Side-chain changes in a minibinder against a DUF1232 domain-containing protein

This site asks a binder to cover hydrophobic side chains that lie among charged ones. Its helices mix methionine, leucine and valine with lysines and acidic residues, and a loop adds a tyrosine. Burying the nonpolar groups is favorable, but burying a charge without a partner is costly. The target is a DUF1232 domain-containing protein from Eubacteriales, possibly a single domain of it, and the binder is a 63-residue miniprotein. All structures here are computed, so every effect on binding is a prediction rather than a measurement.

Target sequence: MNGNYANCYSETSFWDKIRQEGKMAGETLCQKAFVLYYILERENLPESVKGEITEALGYFISPDDVIPDFVPAVGYTDDMDKIMEALKNVAEYVDEEVNQKASEMMHKVFPT

Starting binder sequence: QSSYFKGKAYSLRDRKFIELLADDIRFDARKSPEGAREFVEILKEKFPEYADVLEDIRRELGL

Structure prediction before any mutation:
């Protein structure tokens, strides 16, 4: 069900990745990763939803084995693809609180 | 809600995801309209079930 990438997920590794590589990953990818992270913090989350999220975030945390197939002008990478697929599957768990927390974290990481 | 939902029945999940996509497209458009247009085309390829609503978003944003 879950691939090998859920095992790569930990809260510490996620924030280390953001701290070390967030600028290169880009604002859109990080914002989506934060949305998934804050969904994962919700109480009473179904195990399947937790699995979807940890698989995608584990993939994001892991060094890519493959250089992007192309250098996309908008930065739509394999990491973005995995995160967006997970977001589509779990979008019903996005609410105002999740969005607010993600927005606050975006302002800390990408001050504007 | 935006007009791109008019005349279509979308589940709660789909509506929320489409709104996230619209926000991403708006953000990209602020930085680069050309980049935002490319992003819309990528999204249409990745999520063909949303191609029509993504095209409506593009048009509403003037992309």

Each mutant is built from and compared with the parent sequence, meaning the best design up to that point. All changes are in the binder.

(1) The model suggests that F47->L leaves affinity about where it was. In the loop after helix 2, F47 rests against target M84 and K88, whereas leucine only grazes K88. Binder L43 gains contact with target Y76, which may offset the loss. The parent sequence is kept.

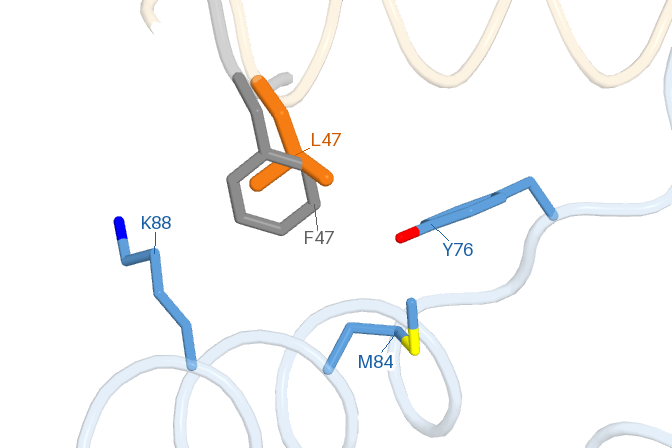
F47->L near target Y76, M84 and K88, with the old side chain in gray, the new one in orange and target residues in blue. Dashes in these pictures mark polar contacts in a single prediction; the text follows the consensus of the predictions, so the two can differ.

(2) The predicted consequence of I42->M + Y50->Q is weakened binding. On helix 2, methionine retains the isoleucine's contact with target Y76 and also reaches V74. In the loop, glutamine gives up the tyrosine's contact with target K88, and binder K16 loses a hydrogen bond to the target E92 backbone. Removing a ring from beside the lysine's hydrocarbon stem is a plausible cost, although the changes are not tested separately. Neither is kept.

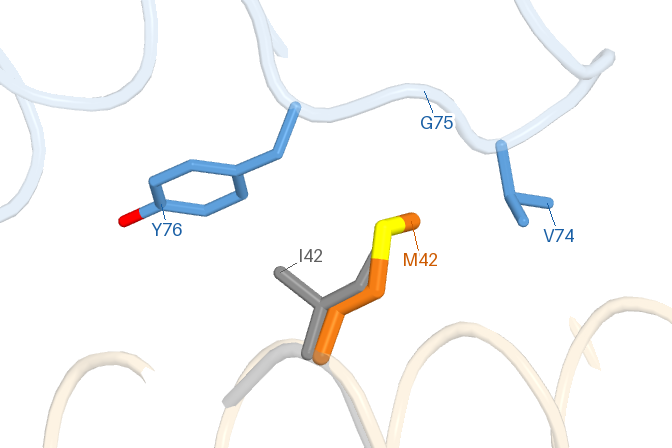
I42->M beside target V74, G75 and Y76.

(3) Once F39->Y is made, the binder is expected to grip about as tightly as the parent sequence does. Either ring on helix 2 lies against target Y76, and the added hydroxyl finds no evident partner. The parent sequence stands.

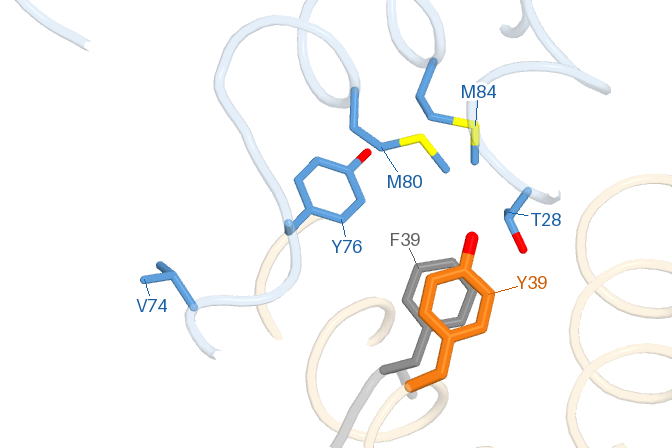
F39->Y with target V74, Y76, M80 and M84.

(4) The computed verdict on D24->W + K46->Y is greatly reduced binding. D24 on helix 1 forms a salt bridge with target K32, while K46 on helix 2 forms one with D81 and leans on Y76. The mutant cannot be placed reliably on the target, so its contacts are unknown. Lost charge pairing and crowding by the rings are both possible causes. The pair is dropped.

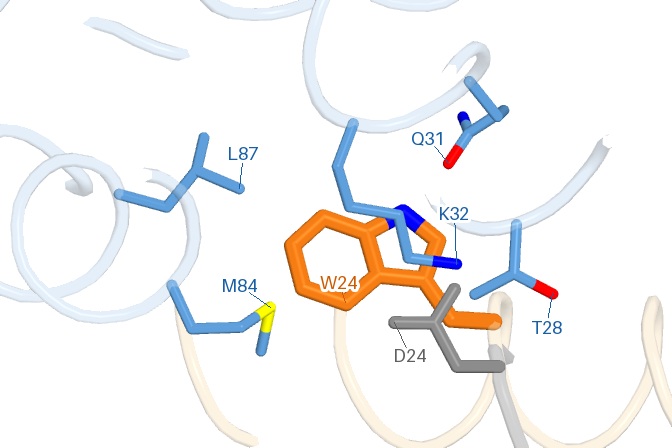
D24->W with target T28, Q31, K32, M84 and L87.

(5) Carrying E38->Y + E49->D, the binder is predicted to attach much less firmly. Position 38 on helix 2 only skims the target loop, before and after. Binder loop residue E49 forms a salt bridge with target K88, which aspartate, one methylene shorter, does not sustain. The hydrogen bond from binder K16 to the target E92 backbone also goes. Insufficient reach may contribute, but the tyrosine cannot be excluded, and both are discarded.

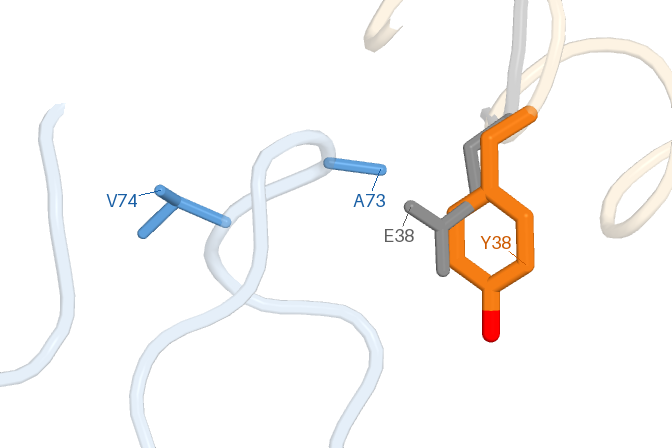
E38->Y near target A73 and V74.

(6) The model suggests that R13->H + F39->S leaves affinity far lower than before. R13 on helix 1 lies along target K88 and N89, and F39 covers Y76. No trustworthy complex emerges for the mutant. Histidine lacks arginine's reach and serine offers little nonpolar surface, so either could be responsible. The parent sequence is retained.

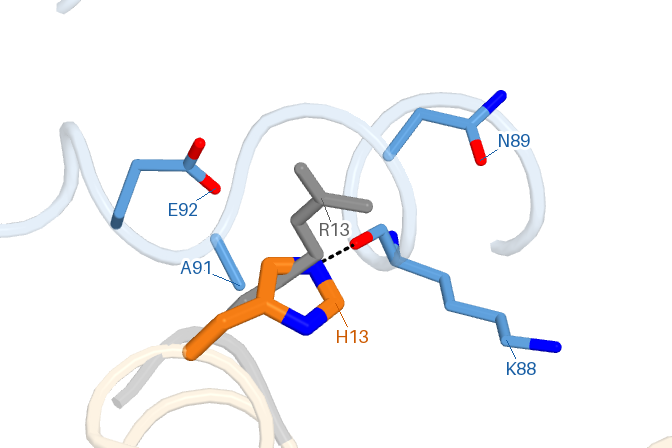
R13->H with target K88, N89, A91 and E92.

(7) The expected consequence of R13->Q alone is weakened binding. Glutamine stays beside target N89, touches A91 and hydrogen-bonds to the K88 backbone, so the contacts do not explain the decline. Arginine's length or its positive charge near target E92 may matter. R13 stays.

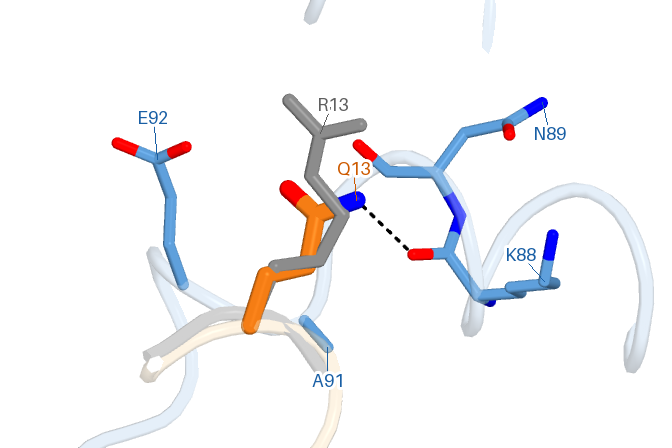
R13->Q beside target K88, N89, A91 and E92.

(8) With G35->Y + F47->Q, the binder is predicted to grip far more loosely than the parent sequence. Tyrosine on helix 2 reaches target V74, where glycine has no lasting contact. Glutamine replaces the ring's nonpolar contacts to target M84 and K88 with a hydrogen bond to K88, and binder K16 again releases the E92 backbone. Since leucine is tolerated at 47, polarity there may be the problem, though bulk at 35 could be too. Neither is kept.

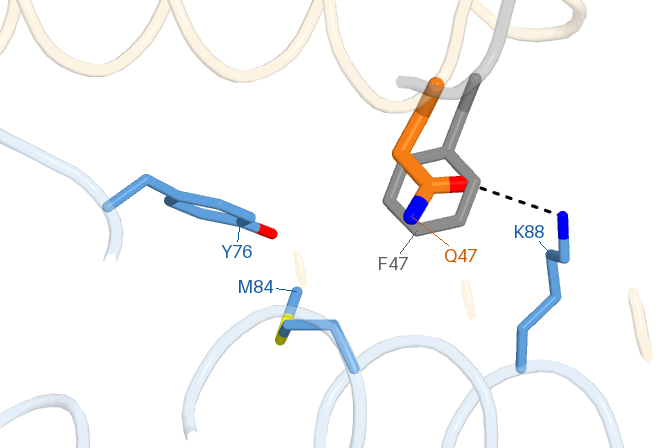
F47->Q near target Y76, M84 and K88.

(9) The modeled verdict on K16->L is sharply reduced binding. From helix 1, K16 runs alongside target A91, E92 and V94 and hydrogen-bonds to the backbone of the last two. Leucine has no side-chain donor, and the mutant finds no dependable binding position. This single change suggests that an amine able to reach those carbonyls helps anchor the binder. K16 is retained.

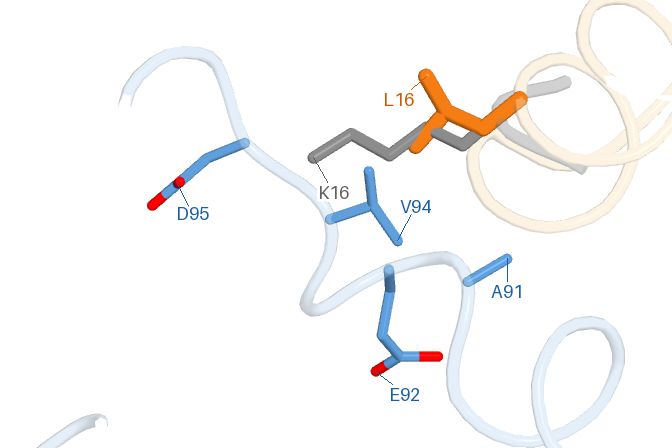
K16->L with target A91, E92, V94 and D95.

(10) Carrying L20->I + D24->Y, the binder is expected to attach less firmly. Both lie on helix 1. Isoleucine meets target A91 and V94, where leucine makes only glancing contacts, and tyrosine trades the K32 salt bridge for a spread across target Q31, K32, M84 and L87. Meanwhile binder R13 leaves target K88 and N89, and binder K46 leaves Y76 and pairs with E85. The added bulk may shift the binder out of its preferred position. The pair is rejected.

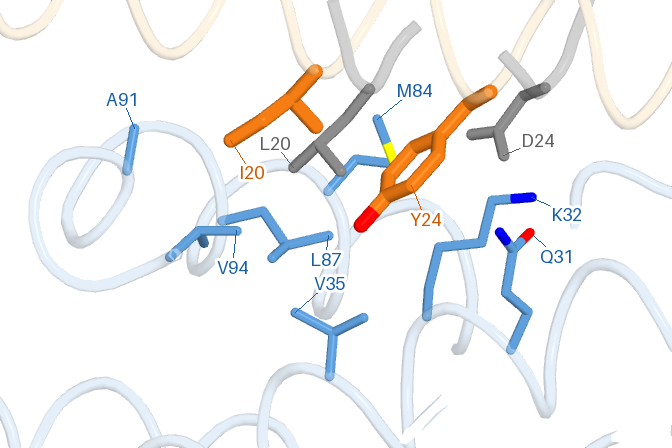
L20->I + D24->Y with target Q31, K32, M84, L87, A91 and V94.

(11) The model suggests that G35->I leaves affinity essentially unchanged. Isoleucine on helix 2 only brushes target V74, apparently adding too little contact to improve on glycine. The parent sequence stands.

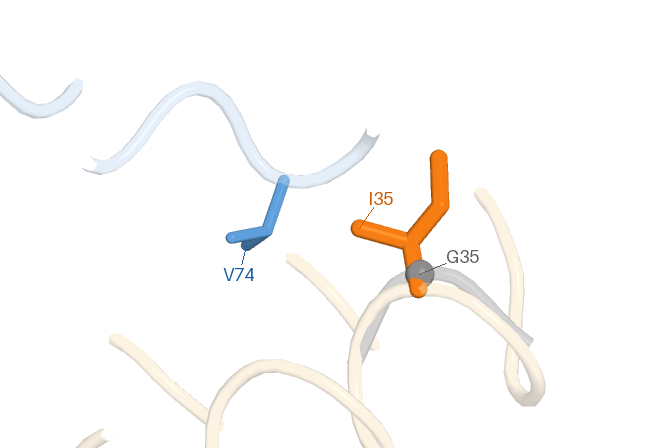
G35->I near target V74.

(12) The predicted consequence of D24->S + K46->R is strengthened binding. Serine replaces the salt bridge to target K32 with a hydrogen bond. Arginine gives up lysine's contact with target Y76 but pairs with both D81 and E85, as suits its broad guanidinium group. Binder L20 now meets target L87 and hydrogen-bonds through its backbone to K32, and binder F27 gains target T28, although binder K16 loses its bond to the E92 backbone. Closer approach of helix 1 and wider charge pairing may both help. This mutant becomes the parent sequence.

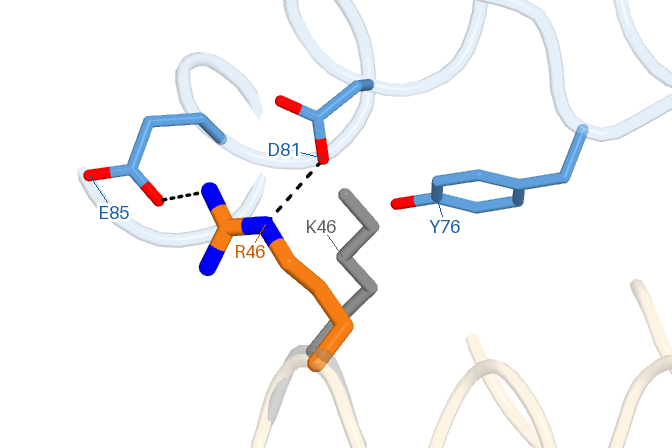
K46->R with target Y76, D81 and E85.

(13) Once L21->E + E49->D is made, the binder is expected to grip far more loosely than the new parent sequence, and no reliable arrangement is found. L21 on helix 1 lies just within reach of target M84, so glutamate could put a charge in nonpolar surroundings. Aspartate again shortens the partner of target K88. Both mutants containing D49 fare badly, but neither isolates it. These changes are dropped.

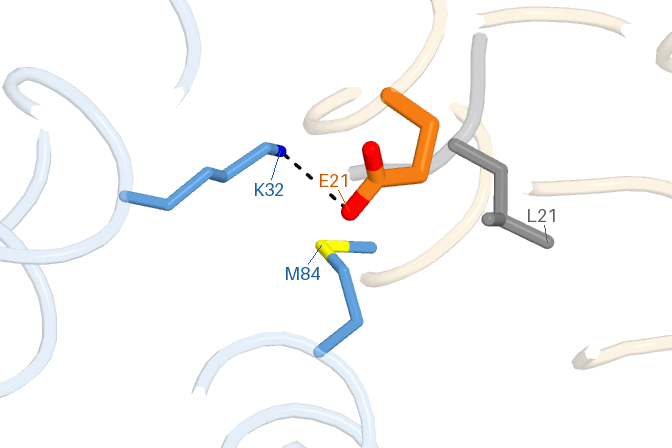
L21->E near target K32 and M84.

(14) The computed verdict on A36->D + F39->L is roughly unchanged binding. On helix 2, position 36 makes no steady contact in either form, and leucine takes over the ring's contact with target Y76, joined by binder L43. Binder F27 and D28 lose contacts with target E27 and T28, respectively. Position 39 seems to accept a sizable hydrophobic residue, aromatic or not. The parent sequence is kept.

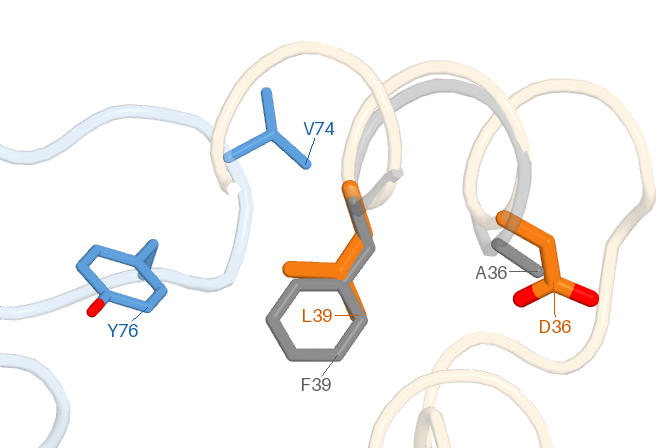
F39->L + A36->D with target V74 and Y76.

(15) Carrying F17->L, the binder is predicted to attach much less firmly. F17 on helix 1 fits against target M84, L87 and K88. Leucine keeps K88 and picks up A91 but loses the other two, and the return of binder K16's bond to the target E92 backbone does not compensate. The ring's size and shape seem necessary to fill this hydrophobic patch. F17 stays.

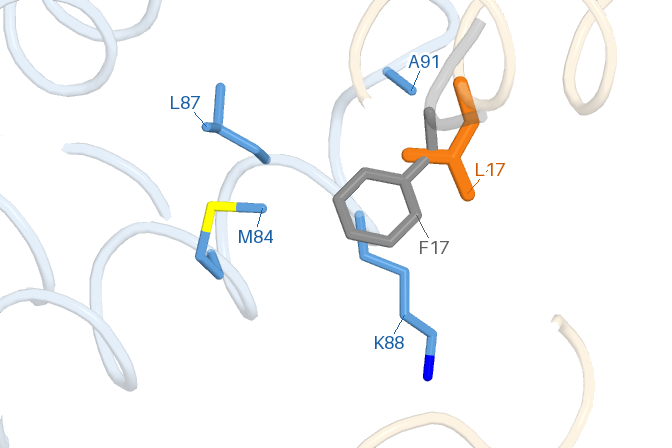
F17->L with target M84, L87, K88 and A91.

(16) The model suggests that D28->E + I42->A leaves affinity higher than before. Glutamate on helix 1 preserves the hydrogen bond to target T28, and alanine on helix 2 still touches Y76. Binder F39 gains target M80, L43 gains Y76, and K16 recovers the E92 backbone. Binder F17, S24 and K31 lose their links to target M84, K32 and E27, respectively. A smaller residue at 42 may let helix 2 settle closer, but the credit cannot be divided. Both changes enter the parent sequence.

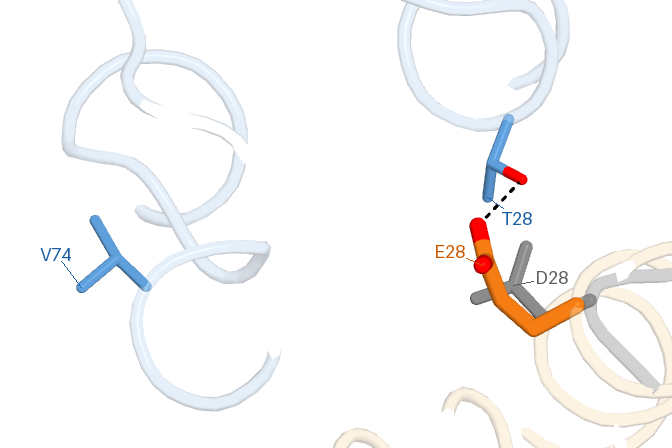
D28->E with target T28 and V74.

(17) The expected consequence of L43->F is preserved binding. The ring on helix 2 keeps target Y76 and adds M84, which binder F17 also regains. However, binder L20 loses its backbone bond to target K32 and binder F27 leaves target E27, so gains and losses may cancel. L43 is retained.

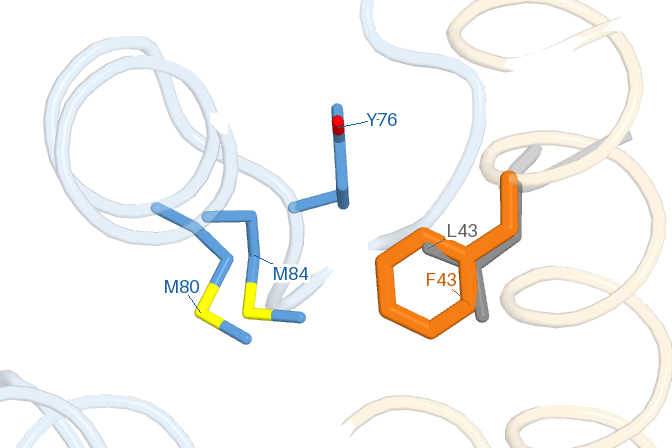
L43->F with target Y76, M80 and M84.

(18) With F47->W, the binder is predicted to grip about as tightly as the parent sequence. Tryptophan keeps target M84 and K88 and extends to E85. Binder F17 and L21 gain M84, and binder D23 pairs with target K32, while binder R13 loses a salt bridge to E92 and binder F27 leaves target E27. As with leucine, a hydrophobic residue of another size appears acceptable but no better. F47 stays.

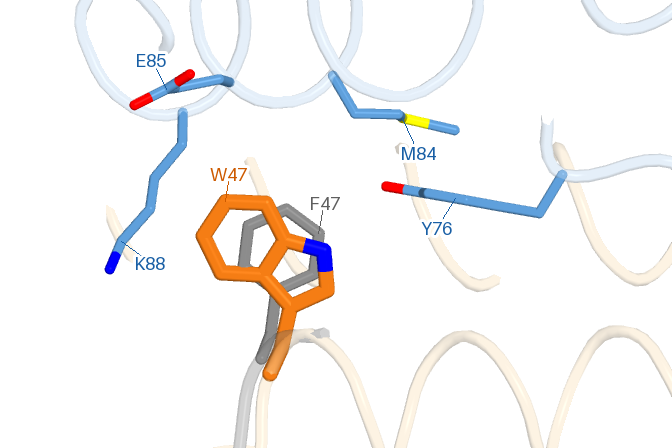
F47->W with target Y76, M84, E85 and K88.

(19) The modeled verdict on F27->M is improved binding. On helix 1, phenylalanine contacts target E27, T28 and M106, while methionine keeps the first two and exchanges M106 for Q31. Binder D23 forms a salt bridge with target K32 and binder F39 reaches G75, although L20 loses its backbone bond to K32. A flexible chain may fit this largely polar surface better than a rigid ring. The change is adopted.

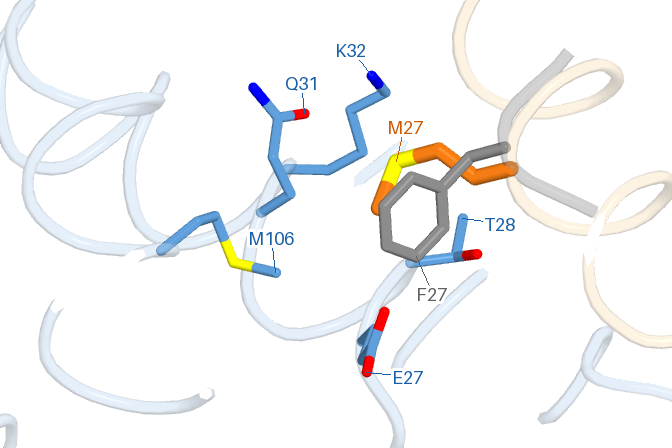
F27->M with target E27, T28, Q31, K32 and M106.

The best design overall carries D24->S + F27->M + D28->E + I42->A + K46->R. It is predicted to bind far better than the starting design, and its interface is modeled with confidence.

Final binder sequence: QSSYFKGKAYSLRDRKFIELLADSIRMEARKSPEGAREFVEALKERFPEYADVLEDIRRELGL

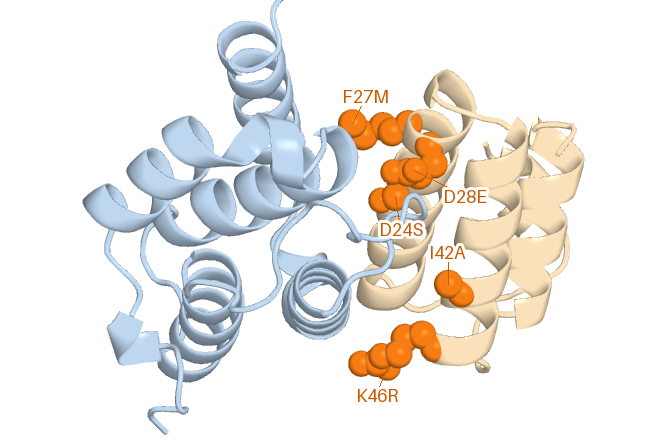
The final complex, with the target in pale blue, the binder in pale orange and side chains that differ from the start as orange spheres.

Against this target, the predictions favor a hydrophobic center bordered by polar groups long enough to reach their partners. On binder helix 1, single changes support lysine at 16 for the target E92 and V94 backbone, phenylalanine at 17 against target L87 and K88, and flexible methionine at 27 against target E27, T28 and Q31. They also favor arginine over glutamine at 13, although it is not among the final contacts. Binder L20 covers target L87, while binder D23 and E28 engage target K32 and T28.

On the other side, target Y76 is met by a sizable hydrophobic residue at binder position 39, alanine at 42 and leucine or phenylalanine at 43. Binder R46 spans target D81 and E85. Target K88 is flanked by a hydrophobic residue at binder position 47, glutamate at 49 and tyrosine at 50. The support for S24, E28, A42, R46, E49 and Y50 in the binder comes only from paired changes.

The predictions most clearly disfavor leucine at binder positions 16 and 17. More tentatively, they argue against large rings at 24, a charge at 21, polar replacements such as serine at 39 or glutamine at 47, and a shorter acid at 49. Extra bulk at 43 or 47 adds contact without a predicted gain in affinity.